# Substitutions in a minibinder against AsnC

The target is the bacterial regulatory protein AsnC.

Target sequence: MQTDETDRALIALLQENARLPVATLARRLGLARTTVQARLERLENAGIITGYSVRLSQSARPALRATALVSIEPRSGPAVLARLKSLPQVRRVHTTSGRFDLIVTLEAETTEALDETLDRIGEAKGVRGSESLIHLSTKLDRGA

Starting binder sequence: SAEELVAFLREHGLRAIAAVVERYFRYEEALRRGRGSRRERRRLRRKARRRERRFEAALRDPDFRRVYREFLRQ

Folding the sequences together gives this model.
């Protein structure tokens, strides 16, 4: 299922504000309300729009986030990945190009949990080295 | 005091910066006390140095600098 230019414009408006009324979407896109509804249903049914989410204030979600940049020993990838998957604070792991092998995203409710998790990653068997980047403040967050 | 600064930072919504500052002071205190074997102290020094680097980055953060100036005016 492909998207056309109108579908992309509709998606862009919703990415900016998913609570825009259908009437507002229709007006901004120059479409009938029924056309907007039909396009939304098609995008949702086709799995192009997979869901919606909310952005929360710092007070309503875990306050502490970090990124670990990890280099691994040859042939240690599966073991390191298994270890990372066992750590509840680890939220995302990507393999990367460049001087690091993995980018690891972490979230924790406490400084102790964040610190301990970062130390465990850096000290894990098969990890050649790591660099930990604590997220100090979020200056822009567009969501997913 | 360190505790007062950390509380002030939290009150102003800078939770991650407060955490970095808090962990820095906690590790500096642990280094000052000097307990443990030579191996344990060496590991502690490594950990403390990592926290120090994070703290130094926090000191340059514009939000930290703004709030810290307000803290000093109390």
């Amino acid at each position: 299922m492909q998207t056309d230019e109108t579908d992309r414009a509709l998606i862009a408006l919703l990415q900016e504000n998913a609570r825009l009324p259908v009437a507002t979407l229709a007006r901004r896109l120059g479409l009938a309300r029924t056309t907007v509804q039909a396009r939304l249903e098609r995008l949702e049914n086709a799995g192009i729009i997979t869901g919606y989410s909310v952005r929360l204030s710092q007070s309503a979600r875990p306050a502490l986030r970090a990124t670990a940049l990890v280099s691994i020993e040859p042939r240690s990838g599966p073991a390191v990945l298994a270890r990372l998957k066992s750590l509840p604070q680890v939220r995302r792991v990507h393999t990367t190009s460049g001087r690091f092998d993995l980018i690891v995203t972490l979230e924790a409710e406490t400084t102790e949990a964040l610190d301990e998790t970062l130390d465990r990653i850096g000290e894990a068997k098969g990890v050649r080295g790591s660099e930990s980047l604590i997220h100090l403040s979020t200056k822009l967050d567009r969501g997913a | 005091s360190a505790e007062e600064l950390v509380a002030f930072l939290r009150e102003h919504g800078l939770r991650a910066i407060a955490a970095v500052v808090e962990r820095y002071f906690r590790y500096e205190e642990a280094l000052r006390r000097g307990r443990g074997s030579r191996r344990e102290r060496r590991r502690l020094r490594r950990k403390a140095r990592r926290r120090e680097r994070r703290f130094e980055a926090a000191l340059r953060d514009p939000d930290f600098r703004r709030v810290y100036r307000e803290f000093l005016r109390q």

Every structure here is computed, and every binding outcome is inferred from those structures rather than measured.

## R54W

R54W, in binder helix 3, improves predicted binding. The arginine forms a salt bridge with target D115 and rests against I134, whereas the tryptophan spreads across target T111, L114, L118 and I134. Binder R50 picks up contacts with target D115 and L118, while binder A19, V20 and R51 each give up some contact. A broad aromatic ring probably suits this largely hydrophobic patch better than a charged group. The variant becomes the best design so far.

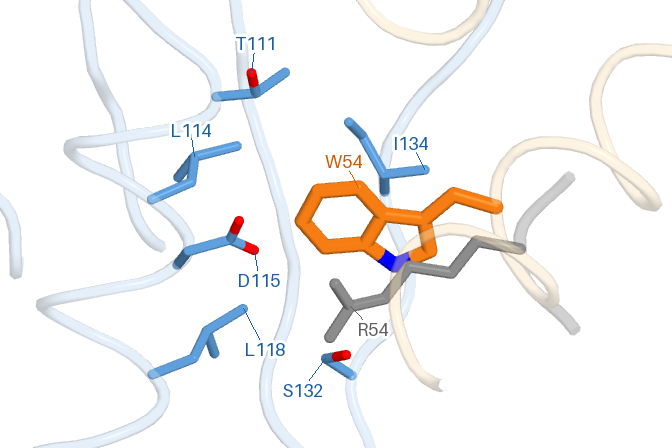
R54W near target L114, D115, L118 and I134, with the old side chain in gray, the new one in orange and target residues in blue. Each close-up shows one of several predicted models, with close polar atoms joined by dashes; only those that persist from model to model count as bonds in the text.

## I17F/D63Q

Predicted binding is reduced by I17F/D63Q. Binder position 17 lies against target L136 with either side chain. At binder position 63, glutamine loses the salt bridge to target K139 and only grazes it and S137. Binder R50 also loses its hydrogen bond to the backbone of target D115. The missing charge pair is a plausible cause, but the two substitutions cannot be judged separately. Neither is kept.

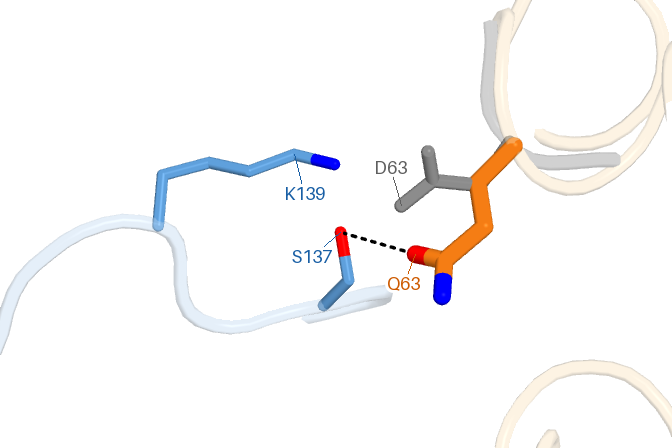
D63Q beside target S137 and K139.

## D63P

With D63P, predicted binding is reduced. Aspartate here pairs with target K139, but the proline variant cannot be placed reliably on the target, so its contacts are unknown. Proline removes the charge and lacks the backbone NH used in helical hydrogen bonds, so it may also disturb binder helix 4. D63 stays.

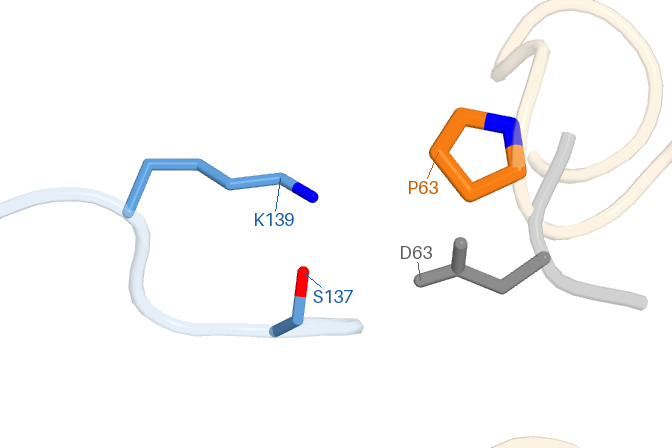
D63P with target S137 and K139.

## R51F

R51F leaves predicted binding essentially unchanged. In the best design so far, binder R51 has no consistent partner, while phenylalanine lies against target T111 and D115. Binder Y27 and K47 also gain polar contacts with target D115, and binder R43 pairs with target E116. These additions bring no clear benefit, a reminder that more contacts need not mean a better design. The substitution is not carried forward.

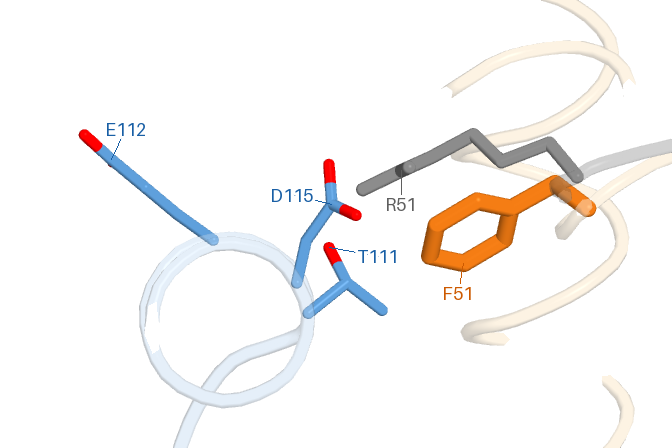
R51F near target T111, E112 and D115.

## R50Y

R50Y reduces predicted binding. Binder R50 forms salt bridges with target D115 and D119, hydrogen bonds to the D115 backbone and leans on L118. The tyrosine variant yields no dependable bound arrangement. Arginine, with a charged tip on a long hydrocarbon stem, seems well matched to a place where acidic and hydrophobic surfaces meet, and it is retained.

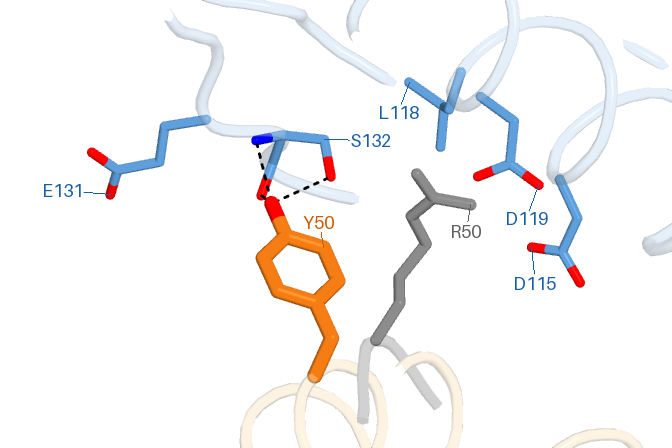
R50Y among target D115, L118, D119, E131 and S132.

## R46W

Predicted binding is about the same with R46W. The binder trades salt bridges to target D119 and E123 for a ring resting on D119. The packing may offset the lost charge pairs, or those pairs may contribute little, as is common when water competes for them. The design keeps R46.

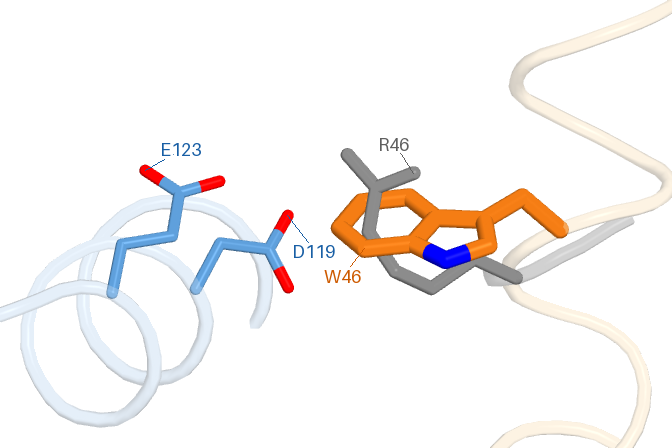
R46W beside target D119 and E123.

## A58L

The A58L variant has reduced predicted binding. Alanine only brushes target L136, and the larger leucine does no more. Binder R51 gains hydrogen bonding and packing with target T111, so the contacts do not explain the decline. Leucine is not adopted.

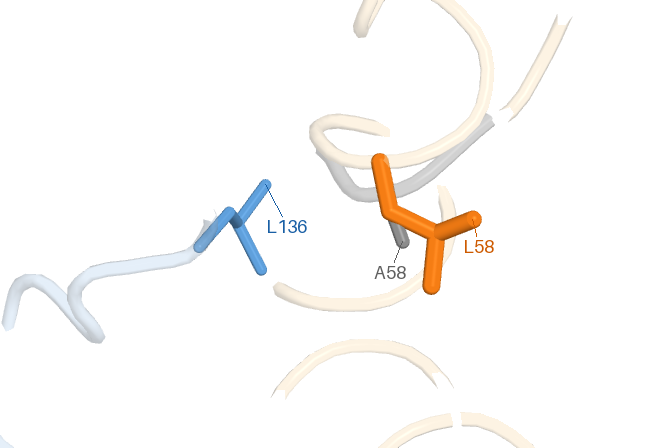
A58L next to target L136.

## R15Y

R15Y, in binder helix 2, makes no appreciable difference to predicted binding. Arginine rests on target A63, in a loop, while tyrosine lies against target Q58, in a helix. One modest contact appears to replace another, and R15 remains.

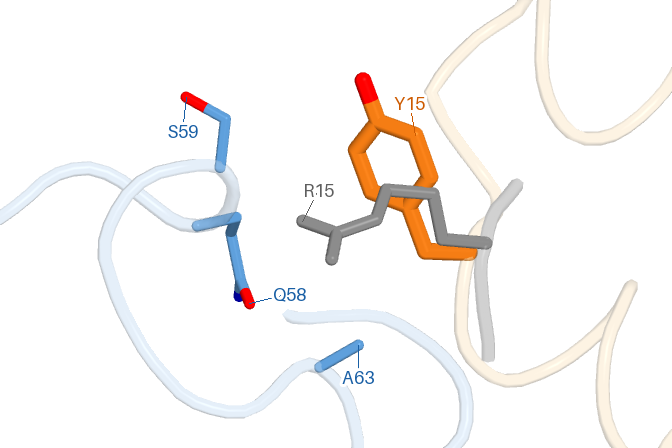
R15Y near target Q58, S59 and A63.

## W54A

W54A reduces predicted binding. Tryptophan covers target T111, L114, L118 and I134, and with only a methyl group in its place the binder has no reliably modelled position on the target. Together with R54W, this suggests that a large hydrophobic side chain here anchors the interface. W54 is kept.

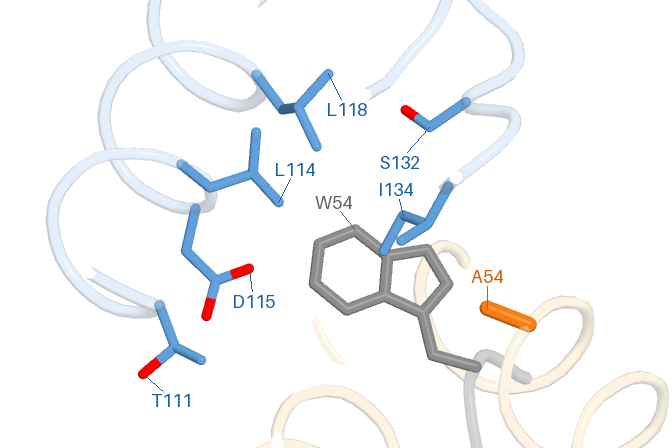
W54A facing target T111, L114, L118 and I134.

## R23N

With R23N, predicted binding is effectively unchanged. Arginine lies along target T111 and E112. The shorter asparagine no longer reaches E112, but stays against T111 and hydrogen bonds to it. The exchange looks roughly even, so the position seems to accept more than one kind of polar side chain. The binder retains R23.

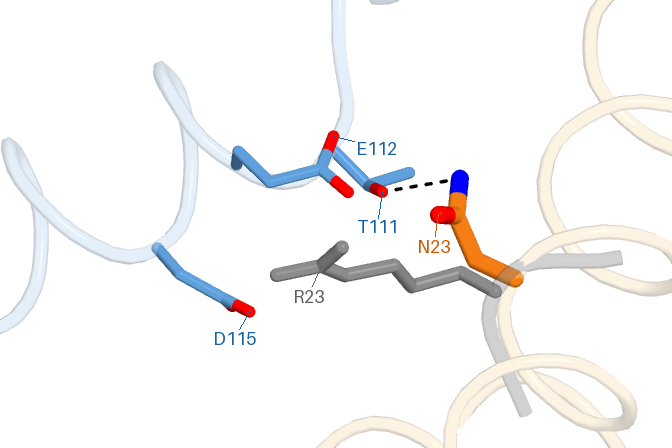
R23N beside target T111, E112 and D115.

## E52R/A58V

Predicted binding is improved by E52R/A58V. Binder position 52 makes no lasting contact with the target before or after. At position 58, valine settles against target L136, which alanine hardly reaches, while binder R50 loses its hydrogen bond to the backbone of target D115.

Valine branches close to the backbone and may fill this space in a way that leucine does not. However, E52R also makes the binder more positive, which could help against an acidic site, so neither substitution can take the credit alone. Both enter the best design so far.

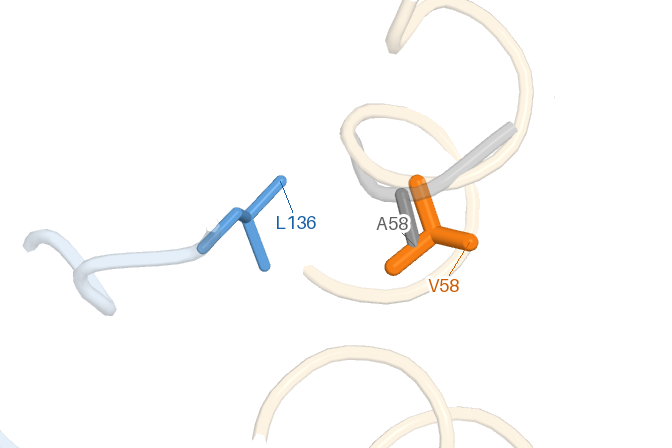
A58V next to target L136.

## P62S

P62S, in binder helix 4, reduces predicted binding. Proline has no persistent target contact, whereas serine hydrogen bonds to target K139. Elsewhere, binder R15 gains contacts with target S59 and R61, and binder R23 gains a hydrogen bond to target T111. Salt bridges are lost from binder R23 to target D115 and from binder R26 to target E112.

Such scattered changes suggest a shift in how the binder sits, perhaps because proline's rigidity helps hold its shape. P62 stays.

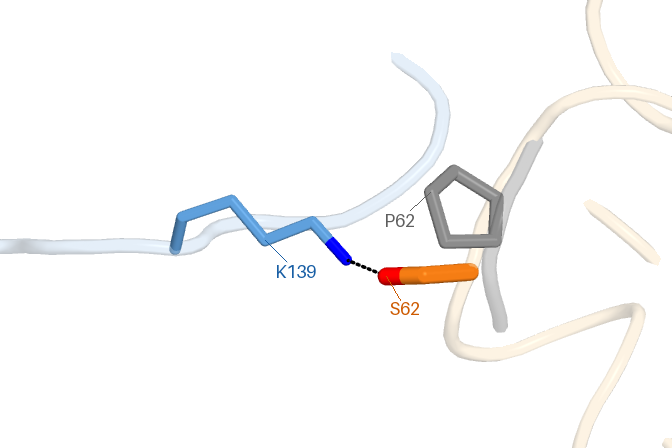
P62S beside target K139.

## K47R

K47R improves predicted binding. Lysine pairs with target D119, and arginine keeps that salt bridge while reaching E112 and lying across D115. Binder V20 regains contact with target I134, and binder R23 and Y27 hydrogen bond to target T111 and D115, respectively.

Since the charge is the same, the benefit probably comes from arginine's longer reach and broad, flat tip. The binder's R23 and R26 salt bridges disappear here too, so their loss alone is unlikely to explain P62S. K47R is carried forward.

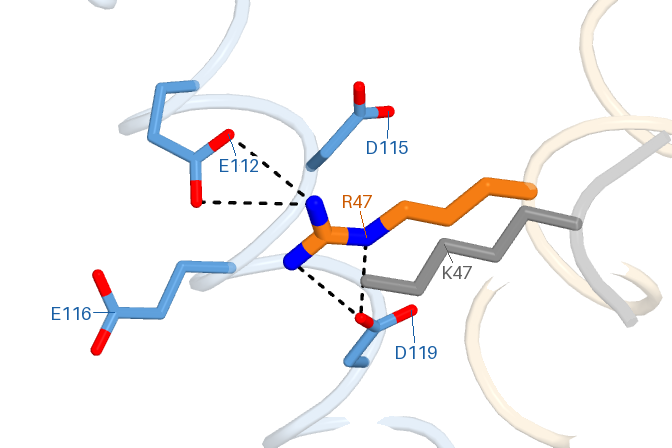
K47R among target E112, D115, E116 and D119.

## R15E

Predicted binding holds about steady with R15E. Glutamate still touches target A63 but lacks arginine's hydrogen bond to the backbone of target Q58. Meanwhile, target E112 switches its salt bridge from binder R47 to binder R23. With both tyrosine and a charge reversal tolerated, binder position 15 appears to matter little. The substitution is not retained.

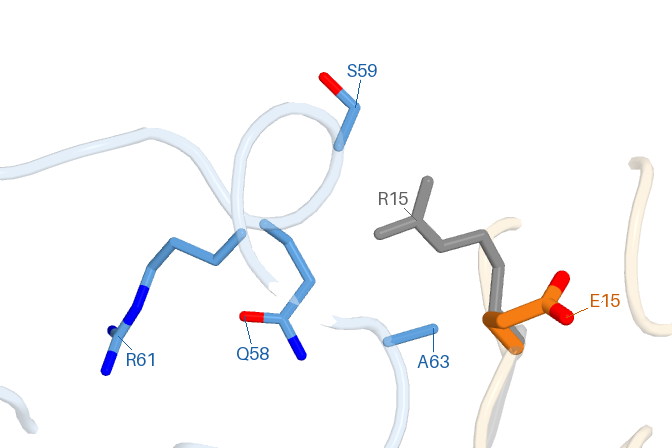
R15E near target Q58, S59, R61 and A63.

## R51Y

The R51Y variant has improved predicted binding. In the best design so far, binder R51 now forms a salt bridge with target D115. Tyrosine instead hydrogen bonds to D115 and rests against it, while binder R47 loses its pairing with target E112.

Phenylalanine offers packing here without a clear gain, which points to the tyrosine hydroxyl as the useful feature. That inference is tentative because the two rings are tested in different sequence backgrounds. Y51 joins the best design so far.

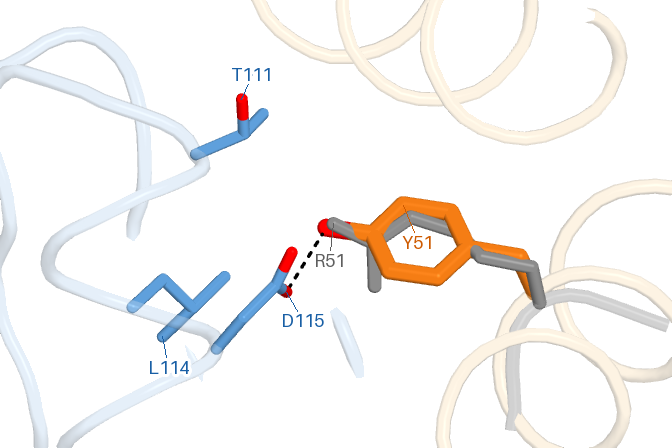
R51Y beside target T111, L114 and D115.

## W54M/A57V

W54M/A57V reduces predicted binding. Methionine still touches target S132 and I134, but loses tryptophan's packing with L114 and L118 and its hydrogen bond to the S132 backbone. Binder position 57 only skims target L136 with either side chain. Binder R50 gains contact with target S132, while binder R15 loses its hydrogen bonds to the backbone of target Q58 and R61.

Poorer coverage of the hydrophobic patch would agree with the other results at position 54, although A57V may contribute. Neither substitution is kept.

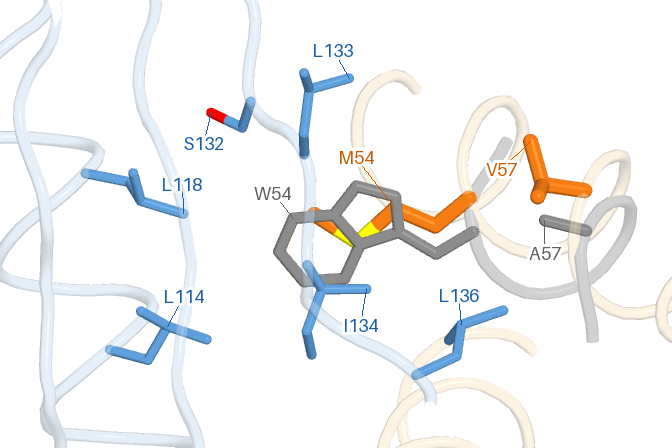
W54M/A57V with target L114, L118, S132, I134 and L136.

## The final design

The best design overall carries K47R/R51Y/E52R/R54W/A58V. Its predicted binding is greatly improved over the start, and its interface is modelled with confidence.

Final binder sequence: SAEELVAFLREHGLRAIAAVVERYFRYEEALRRGRGSRRERRRLRRRARRYRRWFEAVLRDPDFRRVYREFLRQ

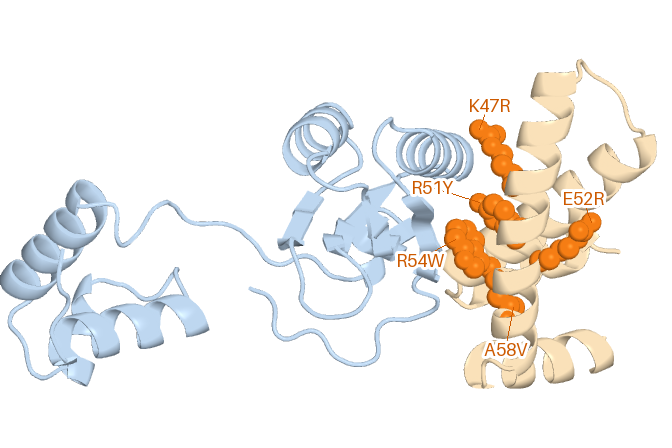
The whole final complex, with the target in pale blue, the binder in pale orange and the side chains that differ from the start as orange spheres.

## What AsnC wants from a binder

The predictions favor a large aromatic anchor on the target patch formed by L114, L118, S132 and I134. Tryptophan at binder position 54 is the best of the residues tried there. Binder V20 extends the nonpolar contact over target I134, and binder A16, I17 and V58 gather around target L136.

Along the target's acidic helix, from E112 to E123, the predictions favor positive charges and hydrogen bond donors that can also pack. The strongest support is for arginine at binder positions 47 and 50 and tyrosine at 51. Binder R23, Y27 and R46 also meet this helix, though positions 23 and 46 tolerate the replacements tried, as does position 15 elsewhere. In binder helix 4, the predictions favor keeping P62, together with an aspartate at 63 to pair with target K139.

The changes to avoid, on these predictions, are shrinking binder W54, replacing R50 with tyrosine, putting leucine at 58 or serine at 62, and removing the charge at 63.